# Mutations in a nanobody designed against a DUF35 domain-containing protein

The target was a DUF35 domain-containing protein from Pseudomonadota: MPGVEKGPGPDAVFAAKLAEGTFEIQKCGGCGTHVFHPRVICPACGGADLGWVTPTGRGTVYARTVVRRKPERGGDYNVVLVDLEEGVRMMSRIDGIAHDRIVAGLKVTASVGEGAEGEPAVVFLPEGGAQ

The starting nanobody, numbered sequentially along its chain: EVQLLESGGGEVQPGGSLRLSCAASGFTISDYFMSWYRQAPGKQREWVSTITRRGVTVYAESVKGRFTISRDNAKNTLYLQMSSLRAEDTAVYYCAKVTYKVGTRGKLFDLYWGQGTLVTVKP

A model of the two together, with the target as the first chain:
């Protein structure tokens, strides 16, 4: 349940770190699995020993969809699944490249942008910068 | 040249309020994430709050409900309204311009700091 808890859950910890510029994902101390979205229980082994680690920030586009939208409503945007080097898959978007040039296998690096509600969010750029 | 000039610090009694200001020059504050940080004596700087380019605000758990970040884009000035102040809020408060890094392990931001303004909450 987002937004109503008194103490910080793992989603809130991730969001706070991102708001200060720190991108961390979880890693299970029991089995070594990296985890995203933030959780309290490891999805691979059921353990509760989930620490925060710094990923490389590098990833590869697994899948891409372009959502067609009229210009007056903000225009087309992309939705991608990105596989981080650590083995987690993230839903995000690619900035700095034409939507039609985003293909599976594209190498990307993590950055910060604004999500759909204007909140801090991890976004990705083509490796080597905007194209 | 980028400059950040904090002001509004001072002494206040517990439960009191202060408004900090950060006058920015050399850049347009609405083009960047802007943040407040603080550093208590003998401690590391800690994040307090961020406002995004679109105006969404995010707060550290320790200050939620008591502090409000805001900005006045016409004056190019960032604010931190602090209320219900406690002794543990005593610190030097810094305004920060946030710029992002691409491909940097774990640190997606570079920060440009102001000089700070001291807030003292009397015991």
């Amino acid at each position: 349940m987002p937004g109503v808890e008194k103490g910080p859950g793992p989603d809130a910890v991730f969001a706070a770190k991102l708001a200060e510029g720190t991108f961390e994902i979880q890693k299970c101390g029991g089995c070594g699995t990296h985890v995203f979205h933030p959780r309290v229980i490891c999805p691979a082994c059921g353990g509760a020993d989930l620490g925060w680690v710094t990923p490389t920030g590098r990833g590869t586009v697994y899948a891409r969809t372009v959502v067609r939208r009229k210009p007056e409503r903000g225009g087309d945007y992309n939705v991608v699944l990105v596989d981080l080097e650590e083995g987690v898959r993230m839903m995000s978007r690619i900035d700095g490249i034409a939507h039609d040039r985003i293909v599976a296998g594209l190498k990307v690096t993590a950055s910060v942008g604004e999500g759909a509600e204007g909140e801090p969010a991890v976004v990705f750029l083509p490796e080597g910068g905007a194209q | 040249e980028v400059q950040l000039l904090e002001s509004g610090g001072g002494e206040v009694q517990p439960g009191g309020s202060l408004r900090l200001s950060c006058a920015a020059s050399g850049f347009t504050i609405s083009d960047y994430f802007m943040s407040w940080y603080r550093q208590a004596p003998g401690k590391q700087r800690e994040w307090v709050s961020t406002i995004t380019r679109r105006g969404v605000t995010v707060y550290a758990e320790s200050v939620k409900g008591r502090f409000t970040i805001s900005r006045d884009n016409a004056k190019n000035t960032l604010y931190l309204q602090m209320s219900s102040l406690r002794a543990e809020d005593t610190a030097v408060y810094y305004c920060a311009k946030v710029t992002y890094k691409v491909g940097t392990r774990g640190k997606l931001f570079d920060l440009y700091w102001g000089q700070g303004t001291l807030v003292t909450v009397k015991p």

All structures and binding effects were computed rather than measured.

## F33Y, G106D and K107M

With F33Y in CDR1 and G106D and K107M in CDR3, predicted binding worsened greatly. In the starting binder, Phe33 lay against target Val112, Glu114 and Pro120, Gly106 shared a backbone hydrogen bond with target Phe23, and Lys107 hydrogen-bonded to target Thr22. The mutant could not be placed reliably, and no single mutation could be blamed from this result. The starting design remained the current lead.

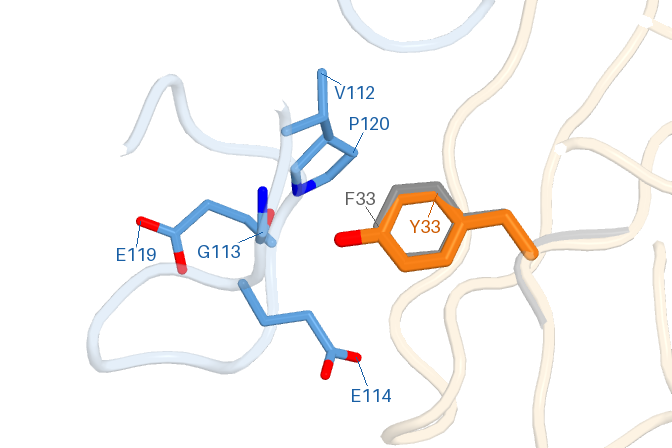
F33Y laid onto the starting pose, with the old side chain gray, the new one orange and target residues, including Val112, Glu114 and Pro120, blue. The close-ups each come from a single predicted structure, whose polar contacts are dashed; some don't hold up in repeat predictions, and the text doesn't count them.

## T52R

Carrying T52R in CDR2, the nanobody was predicted to bind far less readily. Its Thr52 had rested against target Glu114 and Pro120, hydrogen-bonding to Glu114 and the Gly118 backbone. No dependable pose emerged for the mutant. Although arginine can pair with glutamate, it was probably too long for this space.

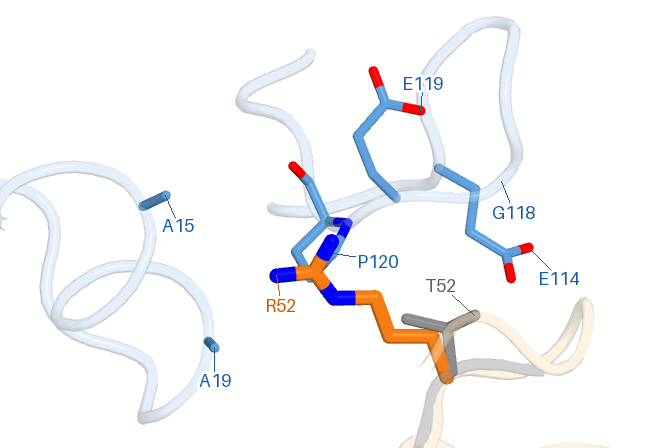
T52R laid onto the starting pose, near target Glu114, Gly118 and Pro120.

## R53F

The CDR2 mutant R53F showed a loss in computed affinity. Like the arginine it replaced, the binder's Phe53 touched target Glu114 and hydrogen-bonded to it through the backbone, but a neutral ring could not keep the salt bridge. That missing charge pair was the likeliest cause.

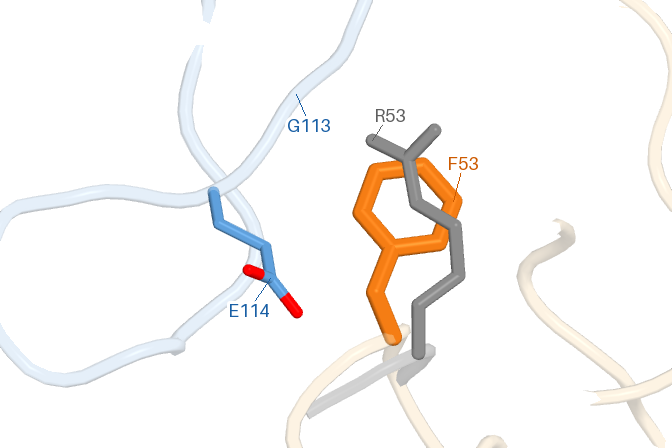
R53F beside target Gly113 and Glu114.

## T52S, Y100F and L108F

Together, T52S in CDR2 and Y100F and L108F in CDR3 made the modelled nanobody bind worse. Its Ser52 kept both hydrogen bonds but, lacking threonine's methyl group, stopped packing against target Glu114 and Pro120. Binder Phe100 settled against target Val112 and Gly113, Phe108 kept the leucine's contacts, and Gly106 lost its bond to target Phe23. The losses may have outweighed the added packing, though the three effects could not be separated.

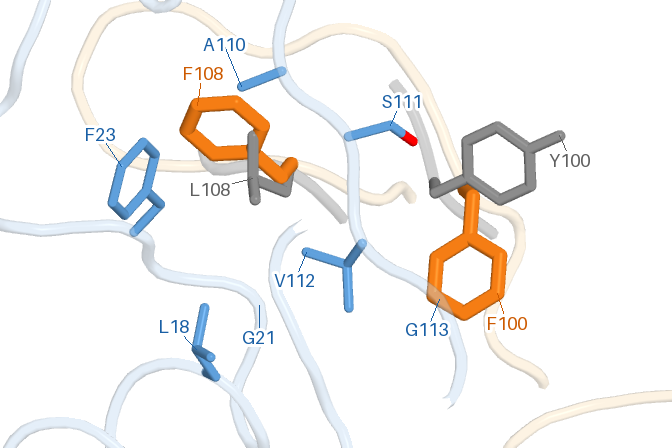
L108F and Y100F with target Phe23, Ala110, Val112 and Gly113.

## R53W

Predicted binding worsened with R53W. The binder's new indole lay against target Gly113 and Glu114, and its backbone hydrogen bond survived, but the salt bridge disappeared again. Two aromatic replacements had now fallen short, suggesting that charge mattered more here than contact area.

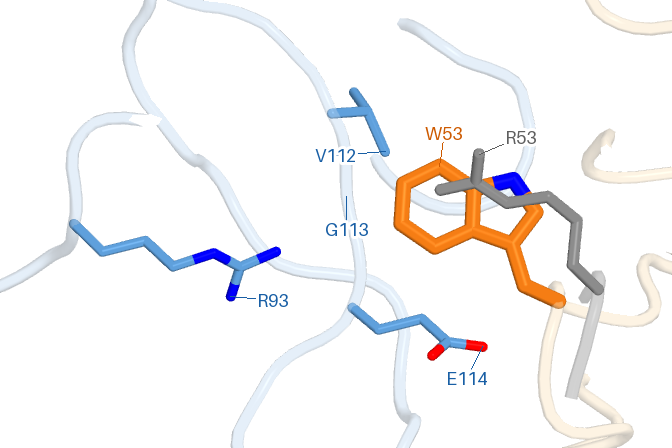
R53W near target Val112, Gly113 and Glu114.

## F33Y

With F33Y alone, the nanobody was expected to bind far less readily. Its Phe33 had covered target Val112, Glu114 and Pro120, whereas the mutant had no trustworthy pose. The added hydroxyl may have been crowded or buried without a partner. This mutation alone could have accounted for the first mutant's result.

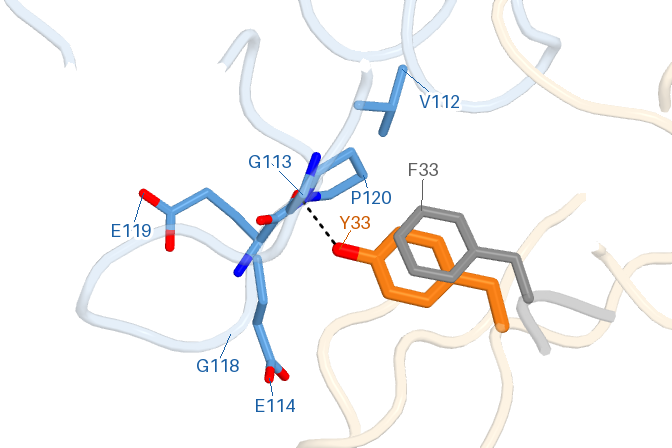
F33Y among target Val112, Glu114 and Pro120.

## G106A

The CDR3 mutant G106A showed essentially no change in predicted affinity. The binder's Ala106 only grazed target Gly21, Thr22, Phe23 and Thr54, and lacked glycine's backbone hydrogen bond to Phe23. That bond appeared dispensable in this setting, but the mutation was not retained.

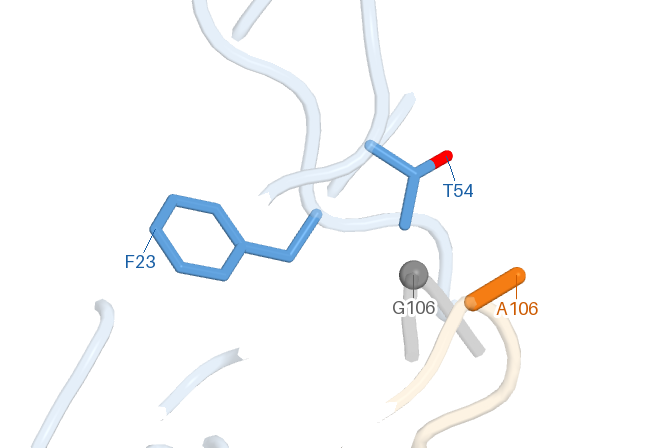
G106A near target Phe23 and Thr54.

## G106L

G106L made little difference to modelled binding. The binder's Leu106 gave up the bond to target Phe23 and found no lasting contact, so its larger hydrophobic side chain apparently added nothing. The starting design was still the current lead.

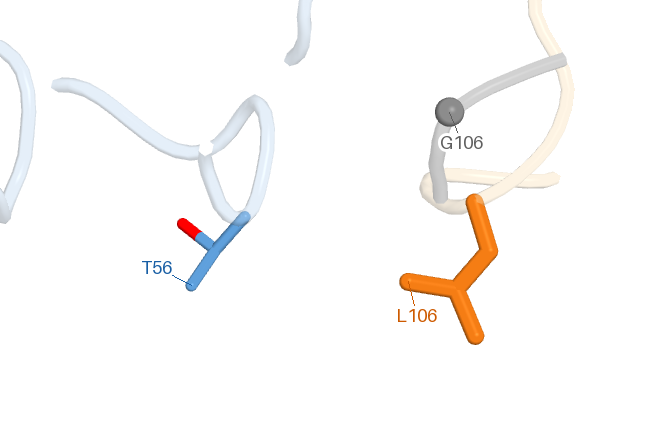
G106L near target Thr56, with the old binder laid onto the new pose.

## T52N, G103W and F109N

Computed binding worsened sharply with T52N in CDR2 and G103W and F109N in CDR3. In the current lead, Thr52 bonded to target Glu114 and Gly118, Gly103 brushed target Thr56 and Ala110, and Phe109 covered target Glu20, Gly21 and Val112. The mutant's placement was uncertain, so contacts could not show whether altered hydrogen bonding, added bulk or the lost ring was responsible.

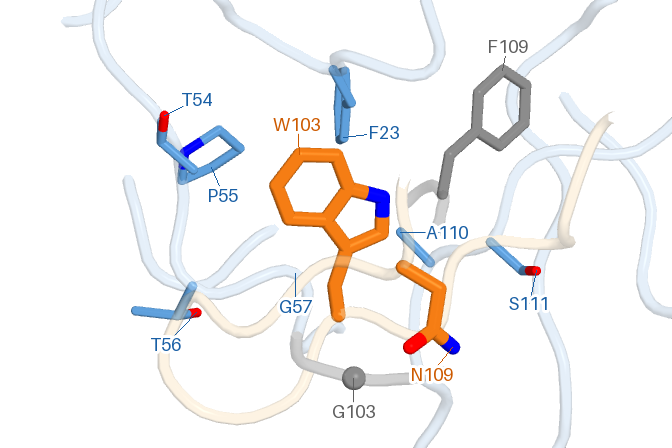
G103W and F109N with target Phe23, Thr56 and Ala110.

## F33W

Bearing F33W in CDR1, the nanobody was predicted to bind far more readily. Its Trp33 kept the packing against target Val112, Glu114 and Pro120, extended it to Gly113 and hydrogen-bonded to Glu114. An indole offers a broad face and an NH donor, which plausibly suited this mix of nonpolar and acidic groups. Given tyrosine's poor result, shape and donor position seemed to matter more than size alone.

Elsewhere in the binder, Lys107 gained a salt bridge to target Glu20, while Thr52 and Gly106 lost their hydrogen bonds to target Glu114 and Phe23, respectively. This mutant became the current lead.

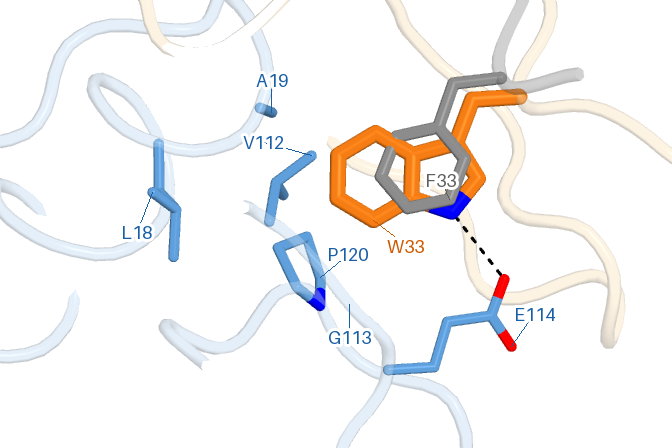
F33W with target Val112, Gly113, Glu114 and Pro120.

## V102P, G103V and F109H

The CDR3 mutant combining V102P, G103V and F109H showed a gain in predicted affinity. Binder positions 102 and 103 had made no persistent contact. Now Pro102 met target Thr109 and Leu125, while Val103 nestled against target Phe23, Gly57 and Ala110 and formed a backbone hydrogen bond with Ala110. The binder's His109 gave up packing with target Ala19 and Val112 but bonded to the backbone of target Glu20.

Nearby, binder Lys101 and Gly106 gained backbone hydrogen bonds to target Ser111 and Phe23, while binder Lys107 lost its polar contacts. The loop seemed better seated overall, although no one mutation could be credited. All three joined F33W in the current lead.

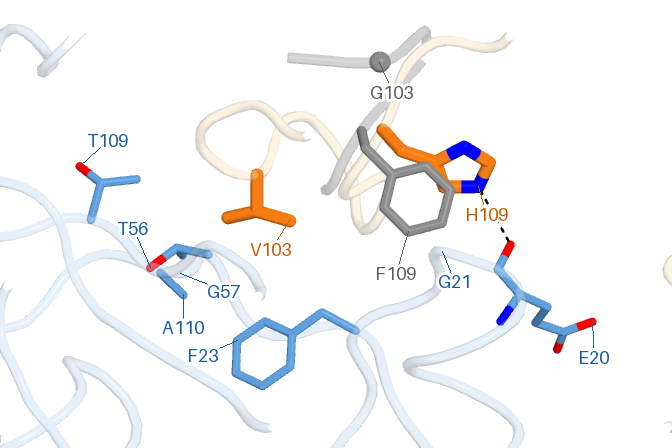
F109H and G103V with target Glu20, Phe23, Gly57 and Ala110.

## Y100M, P102M and L108Y

Y100M, P102M and L108Y, all in CDR3, made the nanobody bind worse in the prediction. Its Met100 added contact with target Gly21, but Met102 lost target Leu125, and Tyr108 lacked leucine's backbone hydrogen bond to target Gly21. The bond from binder Lys101 to target Ser111 also vanished. Looser backbone anchoring was a plausible explanation, and the set was dropped.

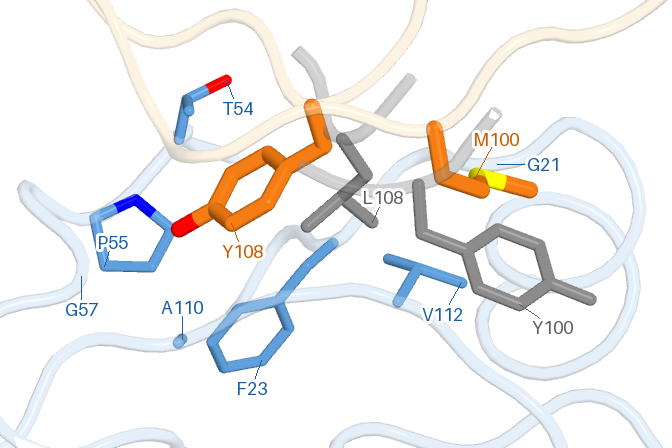
L108Y and Y100M with target Gly21, Phe23 and Val112.

## W33M, V56K and P102L

Modelled binding worsened greatly with W33M, V56K and P102L, one in each CDR. The binder lost the indole that bonded to target Glu114, the valine against target Gly118 and Glu119, and the proline against target Thr109 and Leu125. No reliable pose was obtained. Removing tryptophan was a reasonable suspect, but its effect was not isolated.

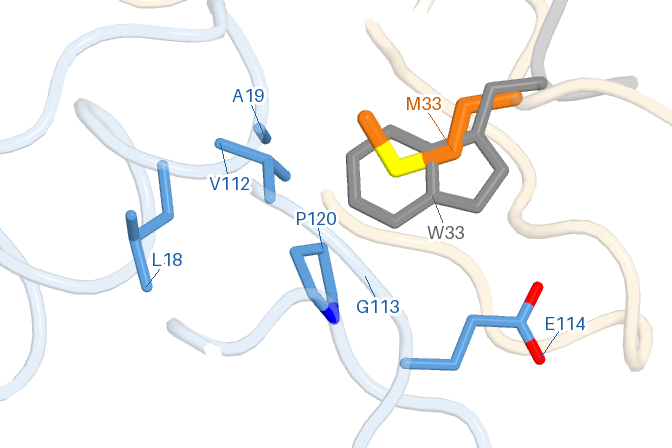
W33M among target Val112, Glu114 and Pro120.

## R53S, V58Y and L108Y

With R53S and V58Y in CDR2 and L108Y in CDR3, the nanobody was expected to bind much less readily. Its Ser53 hydrogen-bonded to target Glu114 but offered no salt bridge, and its Tyr58 touched target Ala15 in place of Ala16. Binder Tyr108 bonded to the backbone of target Phe23 instead of Gly21, while binder Gly106 lost its own bond to Phe23. The missing salt bridge and Gly21 bond echoed earlier losses, and both may have contributed.

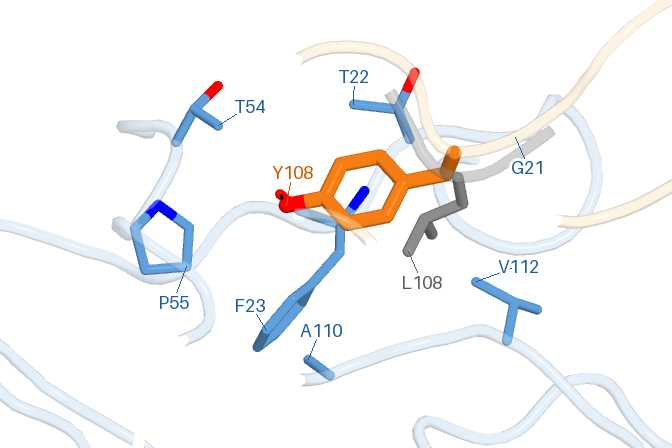
L108Y beside target Gly21, Thr22, Phe23 and Val112.

## W33T

The mutant W33T showed a large loss in computed affinity. Where tryptophan had spanned target Val112 to Glu114 and Pro120, the binder's short Thr33 held no stable contact. Binder Thr52 and Arg53 also lost contacts with target Glu114, suggesting that the large CDR1 ring helped to seat CDR2. The current lead kept its tryptophan.

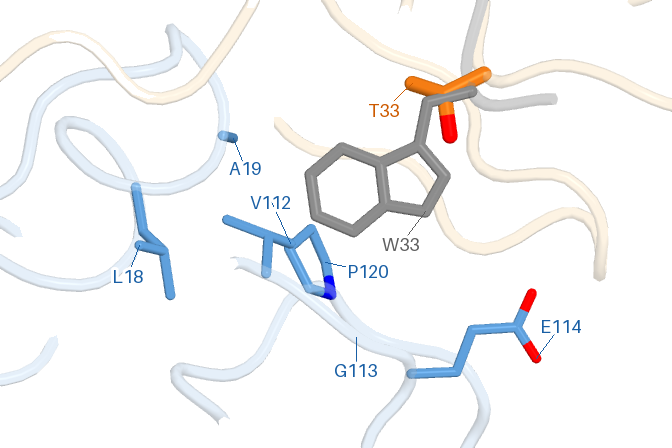
W33T with target Val112, Gly113, Glu114 and Pro120.

## Y100P

Y100P in CDR3 made the modelled nanobody bind better. Its Tyr100 had leaned on target Val112, whereas Pro100 only skimmed target Ser111 and Val112, so contacts did not explain the gain. Proline restricts backbone rotation and may have held the loop in a suitable shape. The mutation was carried into the current lead.

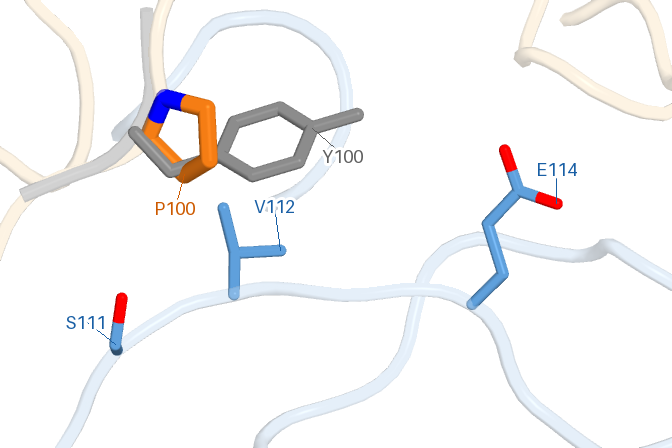
Y100P near target Ser111 and Val112.

## G106Q

Predicted binding worsened sharply with G106Q. The binder's Gln106 lost glycine's backbone bond to target Phe23 without finding another partner, and its framework residue Tyr37 lost a bond to the backbone of target Glu20. Alanine and leucine had shed the Phe23 bond harmlessly, but in the starting design. The remodelled CDR3 may have depended more on glycine, or glutamine may have been particularly unsuitable. The mutation was discarded.

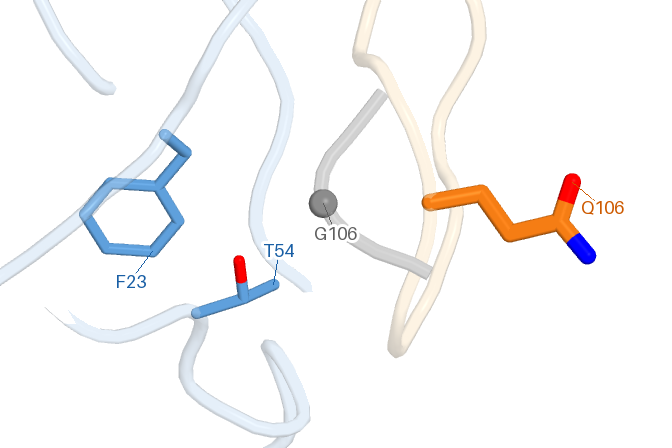
G106Q near target Phe23 and Thr54.

## F33W, Y100P, V102P, G103V and F109H together

The best design carried these five mutations and was predicted to bind far better than the start, with a confidently modelled interface: EVQLLESGGGEVQPGGSLRLSCAASGFTISDYWMSWYRQAPGKQREWVSTITRRGVTVYAESVKGRFTISRDNAKNTLYLQMSSLRAEDTAVYYCAKVTPKPVTRGKLHDLYWGQGTLVTVKP

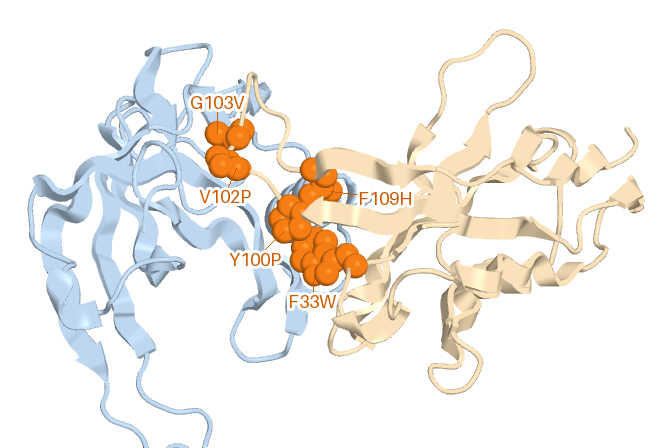
The final complex, with the target pale blue, the binder pale orange and side chains that differ from the start as orange spheres.

The predictions favored a binder that surrounded target Glu114 with complementary groups: tryptophan at position 33 for broad packing and a hydrogen bond, compact threonine at 52, and arginine at 53 for a salt bridge. Binder Arg54 supplied a second salt bridge, while binder Tyr37, Trp47 and Thr50 met the target helix around Ala19 and Glu20, although these four positions were never varied. The binder's valines at 56 and 58 added nonpolar packing.

In CDR3, the predictions favored proline at 100 and, as a group, Pro102, Val103 and His109. The binder's aliphatic Val103 and Leu108 both packed against target Phe23 while making backbone bonds to target Ala110 and Gly21, and glycine was the safest choice at 106 in this loop.

The choices to avoid in the binder were tyrosine or threonine at 33, arginine at 52, aromatic residues at 53 and, in the final loop, glutamine at 106. Aromatic residues at 108 also accompanied weaker predicted binding, but were only tried alongside other mutations.